Biochemist: The target is a bleomycin resistance protein from Alphaproteobacteria: MPAALVPELYVSELARSLAFYCDLAGFEIRYERRDEAFAYIGLGTAELMLEEPVGRTWLTAALDHPYGRGINLQISVPDAGRLYAVFCDAGATIVNALEEKSYTRRDDTVLVRQFVVADPDGYLLRFAQIISEHTS

The starting design is a 63-residue minibinder: ESYAEAIARHINEMNDGKTIKSAKRQVRQFKRLVRTSKDPEDKALYKRQLKKARARLKKLKAQ

Modelled complex:
Amino acid sequence: MPAALVPELYVSELARSLAFYCDLAGFEIRYERRDEAFAYIGLGTAELMLEEPVGRTWLTAALDHPYGRGINLQISVPDAGRLYAVFCDAGATIVNALEEKSYTRRDDTVLVRQFVVADPDGYLLRFAQIISEHTS
Amino acid sequence: ESYAEAIARHINEMNDGKTIKSAKRQVRQFKRLVRTSKDPEDKALYKRQLKKARARLKKLKAQ
Repeated sequence: MPAALVPELYVSELARSLAFYCDLAGFEIRYERRDEAFAYIGLGTAELMLEEPVGRTWLTAALDHPYGRGINLQISVPDAGRLYAVFCDAGATIVNALEEKSYTRRDDTVLVRQFVVADPDGYLLRFAQIISEHTS
Repeated sequence: ESYAEAIARHINEMNDGKTIKSAKRQVRQFKRLVRTSKDPEDKALYKRQLKKARARLKKLKAQ
């Protein structure tokens, strides 16, 4: 089943983005359209589209680097600590260091291990691992 | 260390190169990086890495 929501990120150079998402974060390429500099990628149930802004684009205004202003993407992962070490070792831009944080939700409290990293264009990714859940 | 160098180092660290499966994965990763990279220096670096990965795969297949 395709995901109900699939963000499309405009990227300055597809090769750099694919290295970040696929070679560091472990995303798989589900399909690509090479003549459009486009890739559809997934990590478990999380799915993203990556495309260079050439030809026909869906933009509200001119795209000025860094990209990703006003949005961040939370992606659930089974081992946030391991992934954090991968990004640190690779010299990626860590926006928020690995932390454990409790969140009170409507019906429960969750303990989350998470960090925030910027991709090559500035899109913020919060990789989060749910450590425990406690219903109230 | 440049971005491309860090990516190449990571690929090499995550693949031990002792099995045909591992060596095939390295070849696929570097082939994609060569194909998609537009920067000539990055492309040349990835081509050198691809050559090494192909040589490792060939050696493993000959065993």

How does it sit?

Structural biologist: Its first two helices lie against the target helix spanning A15 to L24. Helix 1 also reaches target V86, D89 and A90, while helix 2 reaches target E32 and R34. Each effect reflects how a prediction model rates the interface, so structures and outcomes alike are computed, not measured.

Biochemist: Binder I11, in helix 1, rests against target D23. What does I11M do?

Structural biologist: It is expected to hurt badly. The binder has no reliable placement, so I can only guess that flexible methionine fits less well than branched isoleucine.

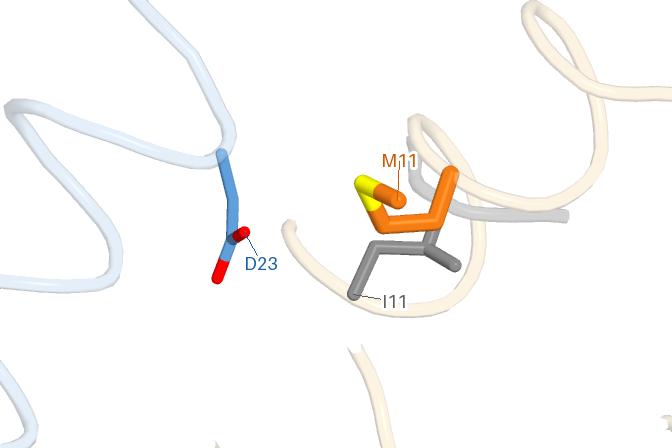
I11M beside target D23, with the old side chain gray, the new one orange and target residues blue. Dashes in these pictures mark polar contacts in a single prediction; the text follows the consensus of the predictions, so the two can differ.

Biochemist: Binder H10 hydrogen-bonds to the target's D23 backbone and touches its L24 and V86. What about H10I?

Structural biologist: It underperforms the parent in silico, and its pose is uncertain. Isoleucine cannot make that hydrogen bond, which may matter in this parent.

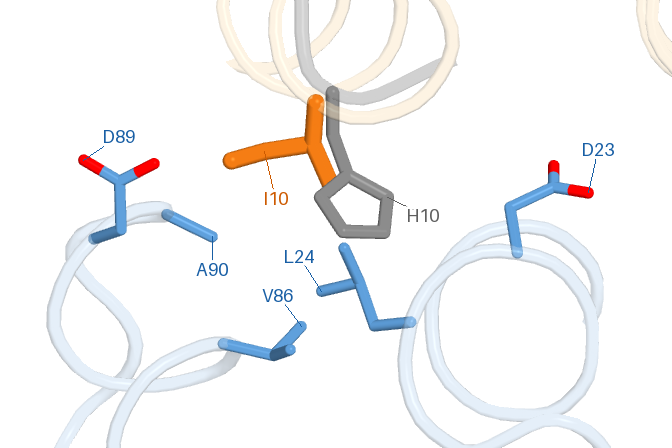
H10I near target D23, L24 and V86.

Biochemist: In helix 2, Q29 hydrogen-bonds to target D23, R35 pairs with target E32, and T36 touches target A15. Loop residue S37 grazes target E13 and A15. How do Q29E, R35K, T36E and S37T fare together?

Structural biologist: They are expected to hurt greatly. No dependable pose emerges. The acidic target surface may repel the added glutamates, but no mutation is isolated.

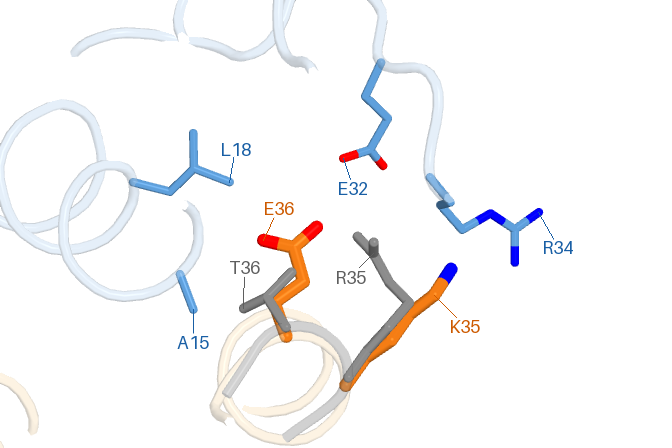
R35K and T36E near target A15, L18, E32 and R34.

Biochemist: And T36I alone, at that contact with target A15?

Structural biologist: That underperforms in silico. With the binder's placement unresolved, the contacts offer no explanation.

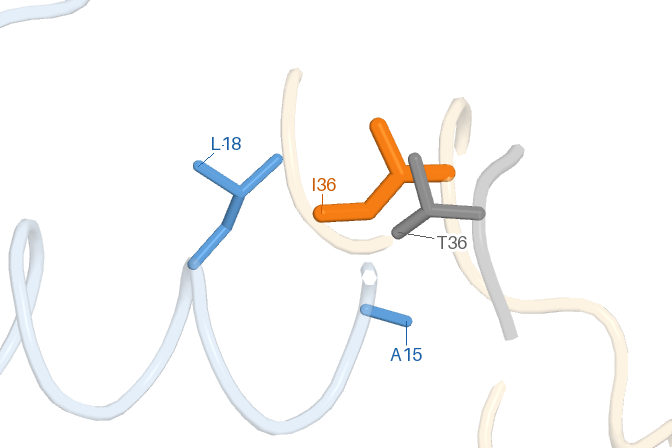
T36I beside target A15 and L18.

Biochemist: Binder R32 lies against target L18 and forms a salt bridge with target D23. What happens with R32K?

Structural biologist: It is expected to hurt severely. The pose is uncertain, but since lysine keeps the charge, arginine's reach or its broad hydrogen-bonding tip probably matters.

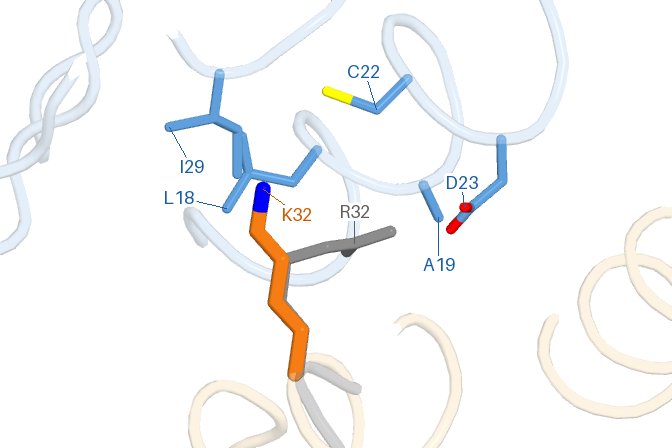
R32K laid onto the parent's pose, near target L18 and D23.

Biochemist: In the binder's loop, K38 pairs with target E52. What about K38I?

Structural biologist: It underperforms by a wide margin in silico and cannot be placed reliably. Isoleucine cannot form the salt bridge, which this parent may depend on.

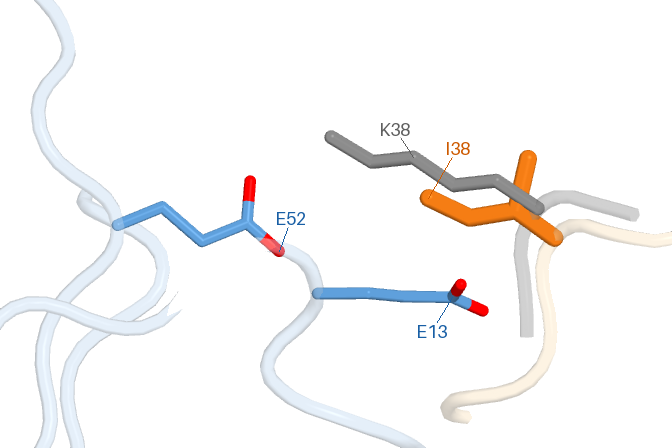
K38I near target E13 and E52.

Biochemist: Binder E13, in helix 1, sits close to target D89. What does E13K do?

Structural biologist: It far outperforms the parent in silico. K13 forms a salt bridge with target D89, so the likely reason is that repulsion becomes attraction. This design becomes the parent.

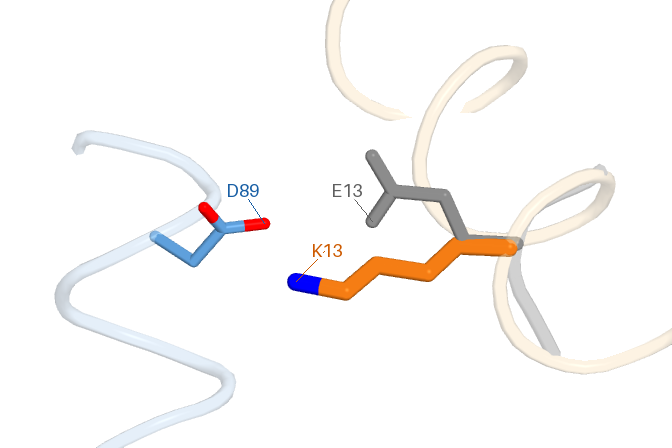
E13K beside target D89.

Biochemist: Binder Y3 hydrogen-bonds to the target backbone at R16 and F20, and binder I7 touches target A19 and L24. Suppose Y3F and I7V join H10I, by target D23, and T36I, by target A15?

Structural biologist: The combination is expected to help, and all four carry forward. F3 nestles against target R16, A19 and F20, V7 against A19, I10 against L24 and D89, and I36 against A15 and L18. Binder M14 and L33 also gain contacts with target V86 and A19, respectively. Nonpolar packing may outweigh the lost hydrogen bonds. H10I and T36I each underperform alone in the starting design, so context seems to matter, and no single mutation earns the credit.

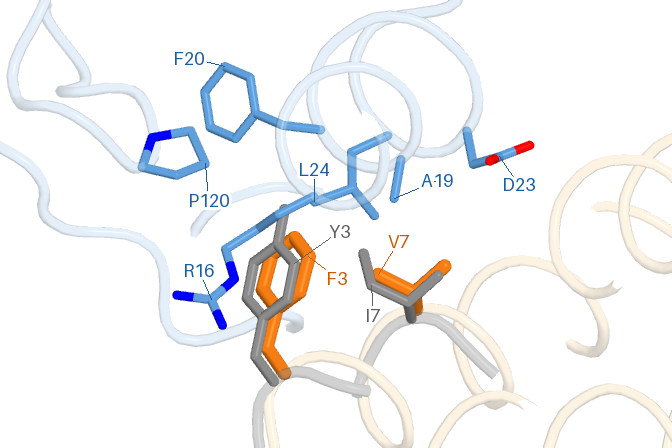
Y3F and I7V near target R16, A19, F20 and L24.

Biochemist: Binder K13, R32 and K38 pair with target D89, D23 and E52, respectively, while binder S37 brushes target A15. What of K13R, R32L, S37N and K38R?

Structural biologist: This design underperforms sharply in silico, with no trustworthy pose. Removing the charge at binder position 32 is a plausible cause, though the other mutations could contribute.

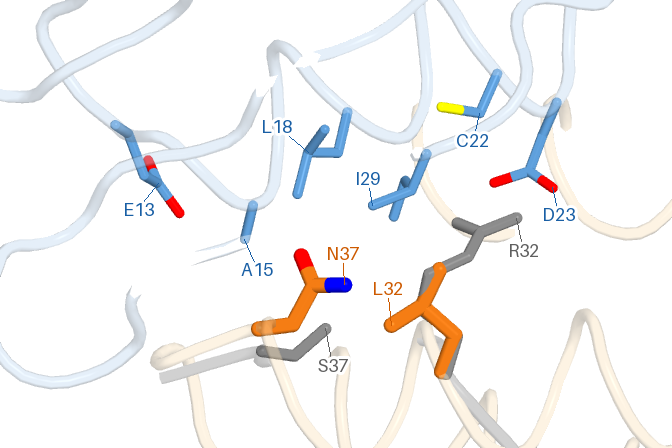
R32L and S37N laid onto the parent's pose, near target A15 and D23.

Biochemist: Binder R9 pairs with target D89 and bonds to its backbone. In helix 2, L33 meets target A19, R35 target E32 and R34, and I36 target A15 and L18. How about R9K, L33D, R35K and I36M?

Structural biologist: Together they are expected to hurt a great deal. The placement is doubtful and the blame unclear, although L33D puts a charge at a nonpolar contact, which is usually costly.

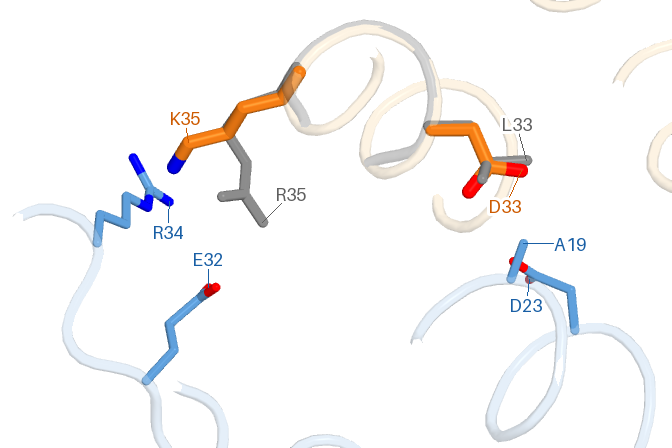
L33D and R35K laid onto the parent's pose, near target A19, D23, E32 and R34.

Biochemist: What does K13Y do at the salt bridge with target D89?

Structural biologist: It underperforms heavily in silico. Tyrosine makes no lasting contact with the target. This suggests that lysine's positive charge is useful in itself, beyond removing the original glutamate.

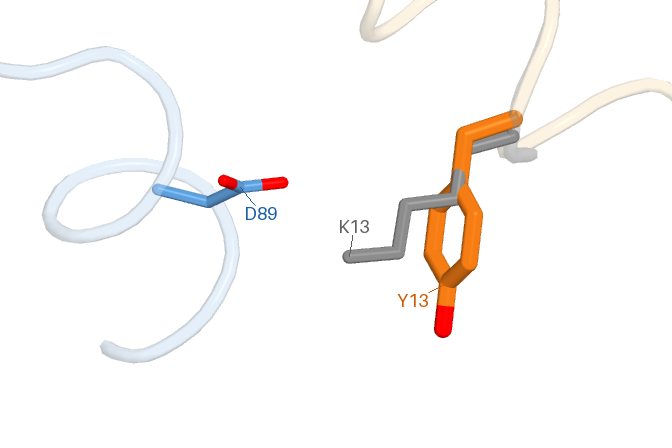
K13Y beside target D89.

Biochemist: Binder F3 lies against target R16, A19 and F20. What if F3Y restores the tyrosine?

Structural biologist: It comes out about level in silico, and the parent keeps F3. Tyrosine regains hydrogen bonds to the target's R16 and F20 backbone while touching its R16 and A19. Those bonds may only repay the cost of taking the hydroxyl out of water.

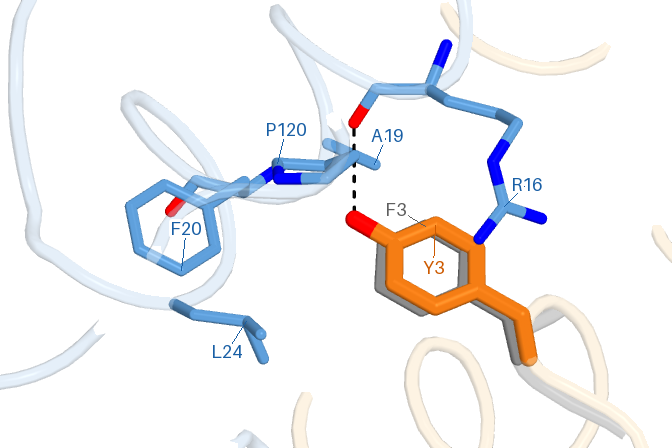
F3Y near target R16, A19 and F20.

Biochemist: Now combine F3Y with I10Y, I11L and P40K. Binder I10 touches target L24 and D89, I11 touches target D23, and P40, in helix 3, has no consistent target contact.

Structural biologist: That set is expected to hurt badly, and the pose is unresolved. Since F3Y alone is neutral, suspicion falls on the altered shapes at positions 10 and 11 or the lost proline.

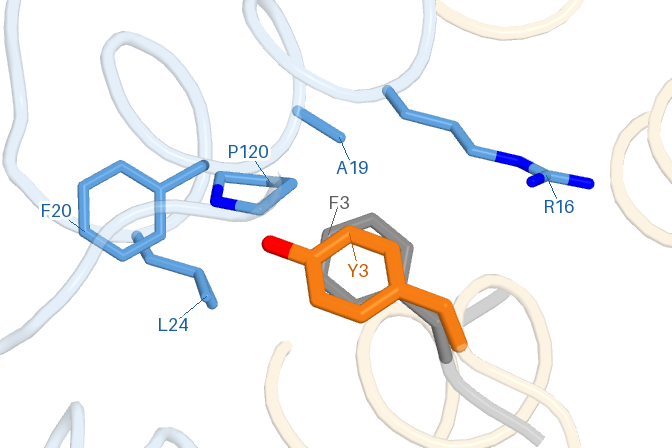
F3Y from the combined design, near target R16, A19 and F20.

Biochemist: Binder R32 still pairs with target D23. How does R32W fare?

Structural biologist: It greatly underperforms in silico. No reliable pose is available, but tryptophan cannot form the salt bridge. Along with the lysine and leucine designs, this points to a preference for arginine.

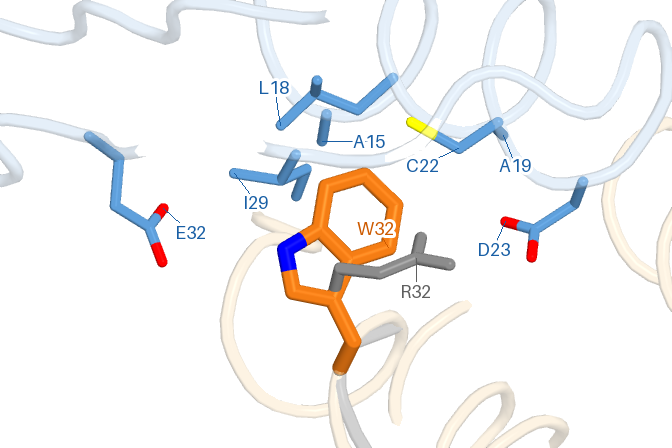
R32W laid onto the parent's pose, near target L18, C22 and D23.

Biochemist: Binder R35 pairs with target E32 but also lies against the positively charged target R34. What about R35Q?

Structural biologist: It is expected to hurt. Glutamine hydrogen-bonds to target R34 and gives up the salt bridge, which apparently is worth more than the new bond and the relief from repulsion.

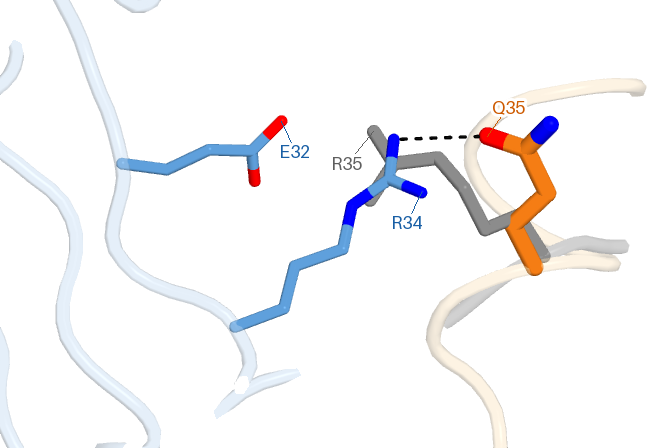
R35Q beside target E32 and R34.

Biochemist: The binder's S37 just skims target A15. What does S37F do?

Structural biologist: It outperforms the parent in silico and takes its place. The ring covers target A15, R16 and A19, and binder L33 gains contact with target D23. Binder M14 loses target V86, and binder K38 loses its bridge to target E52, but the added packing seems to more than compensate.

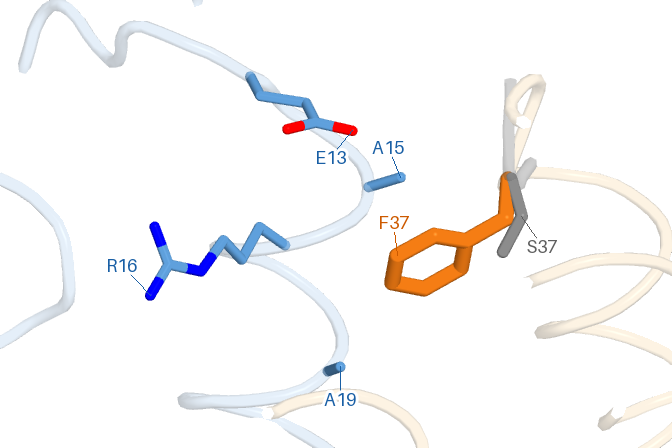
S37F near target A15, R16 and A19.

Biochemist: And F37V, at that patch of target A15, R16 and A19?

Structural biologist: It is expected to hurt considerably. Valine only grazes target A15, although binder M14 recovers its contact with target V86. Being nonpolar is probably insufficient without the size to span the patch.

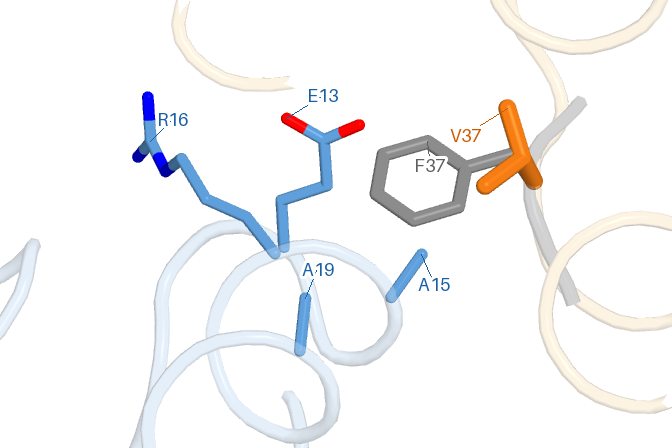
F37V near target A15, R16 and A19.

Biochemist: Binder I36 rests on target A15 and L18. What happens with I36K?

Structural biologist: It underperforms in silico. Lysine keeps both contacts and adds a salt bridge with target E32, so the contacts don't explain the result. Perhaps holding a flexible, charged chain on a nonpolar patch costs more than the bridge returns.

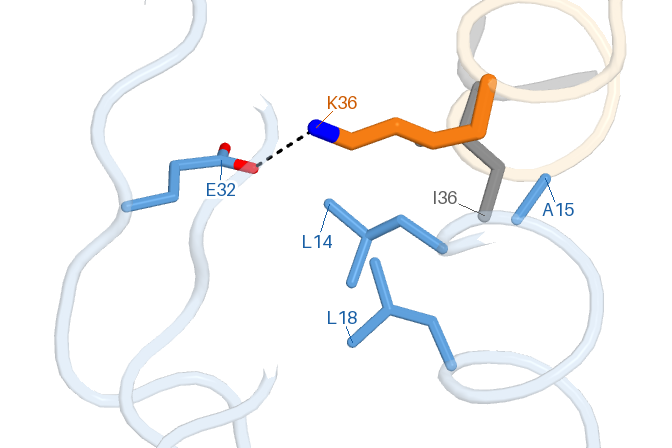
I36K near target A15, L18 and E32.

Biochemist: Binder R9 and K13 both pair with target D89, while F3 and F37 both touch target R16 and A19. What about F3Y, R9T, K13M and F37M?

Structural biologist: The design underperforms drastically in silico and has no dependable placement. Removing both positive partners of target D89 is a likely cause, though losing the ring at binder position 37 may also count.

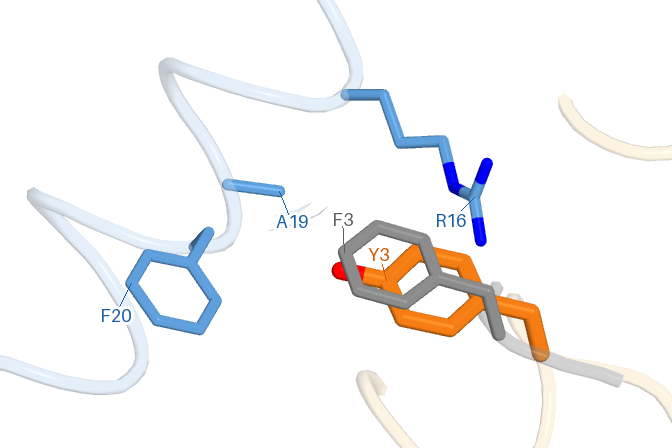
F3Y laid onto the parent's pose, near target R16, A19 and F20.

Biochemist: Which design is best overall?

Structural biologist: The one carrying Y3F, I7V, H10I, E13K, T36I and S37F: ESFAEAVARIINKMNDGKTIKSAKRQVRQFKRLVRIFKDPEDKALYKRQLKKARARLKKLKAQ

It far outperforms the starting design in silico, and its interface is predicted with confidence.

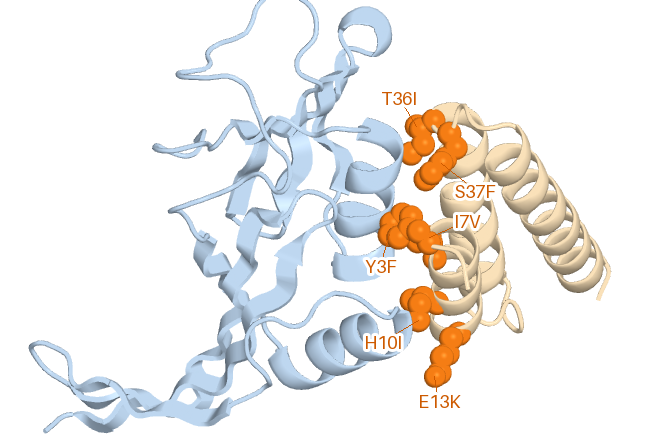
The final complex, with the target pale blue, the binder pale orange and side chains that differ from the start as orange spheres.

Biochemist: So what does this target want from a binder?

Structural biologist: The predictions favor nonpolar cover along the target helix from A15 to L24. That means an aromatic ring at binder position 3, either phenylalanine or tyrosine, and a large side chain such as phenylalanine at 37. Binder V7, I10, I11, L33 and I36 complete the packing, though the support for V7 and I10 comes only from a combination.

Around that, they favor positive side chains facing the target's acids: binder R9 and K13 at target D89, binder R35 at target E32, and binder R32 at target D23, where binder Q29 adds a hydrogen bond.

They argue against an acid facing target D89, removing the charge at binder 13 or 35, or replacing binder R32, even with lysine. Methionine at 11, lysine at 36 and valine at 37 are also disfavored.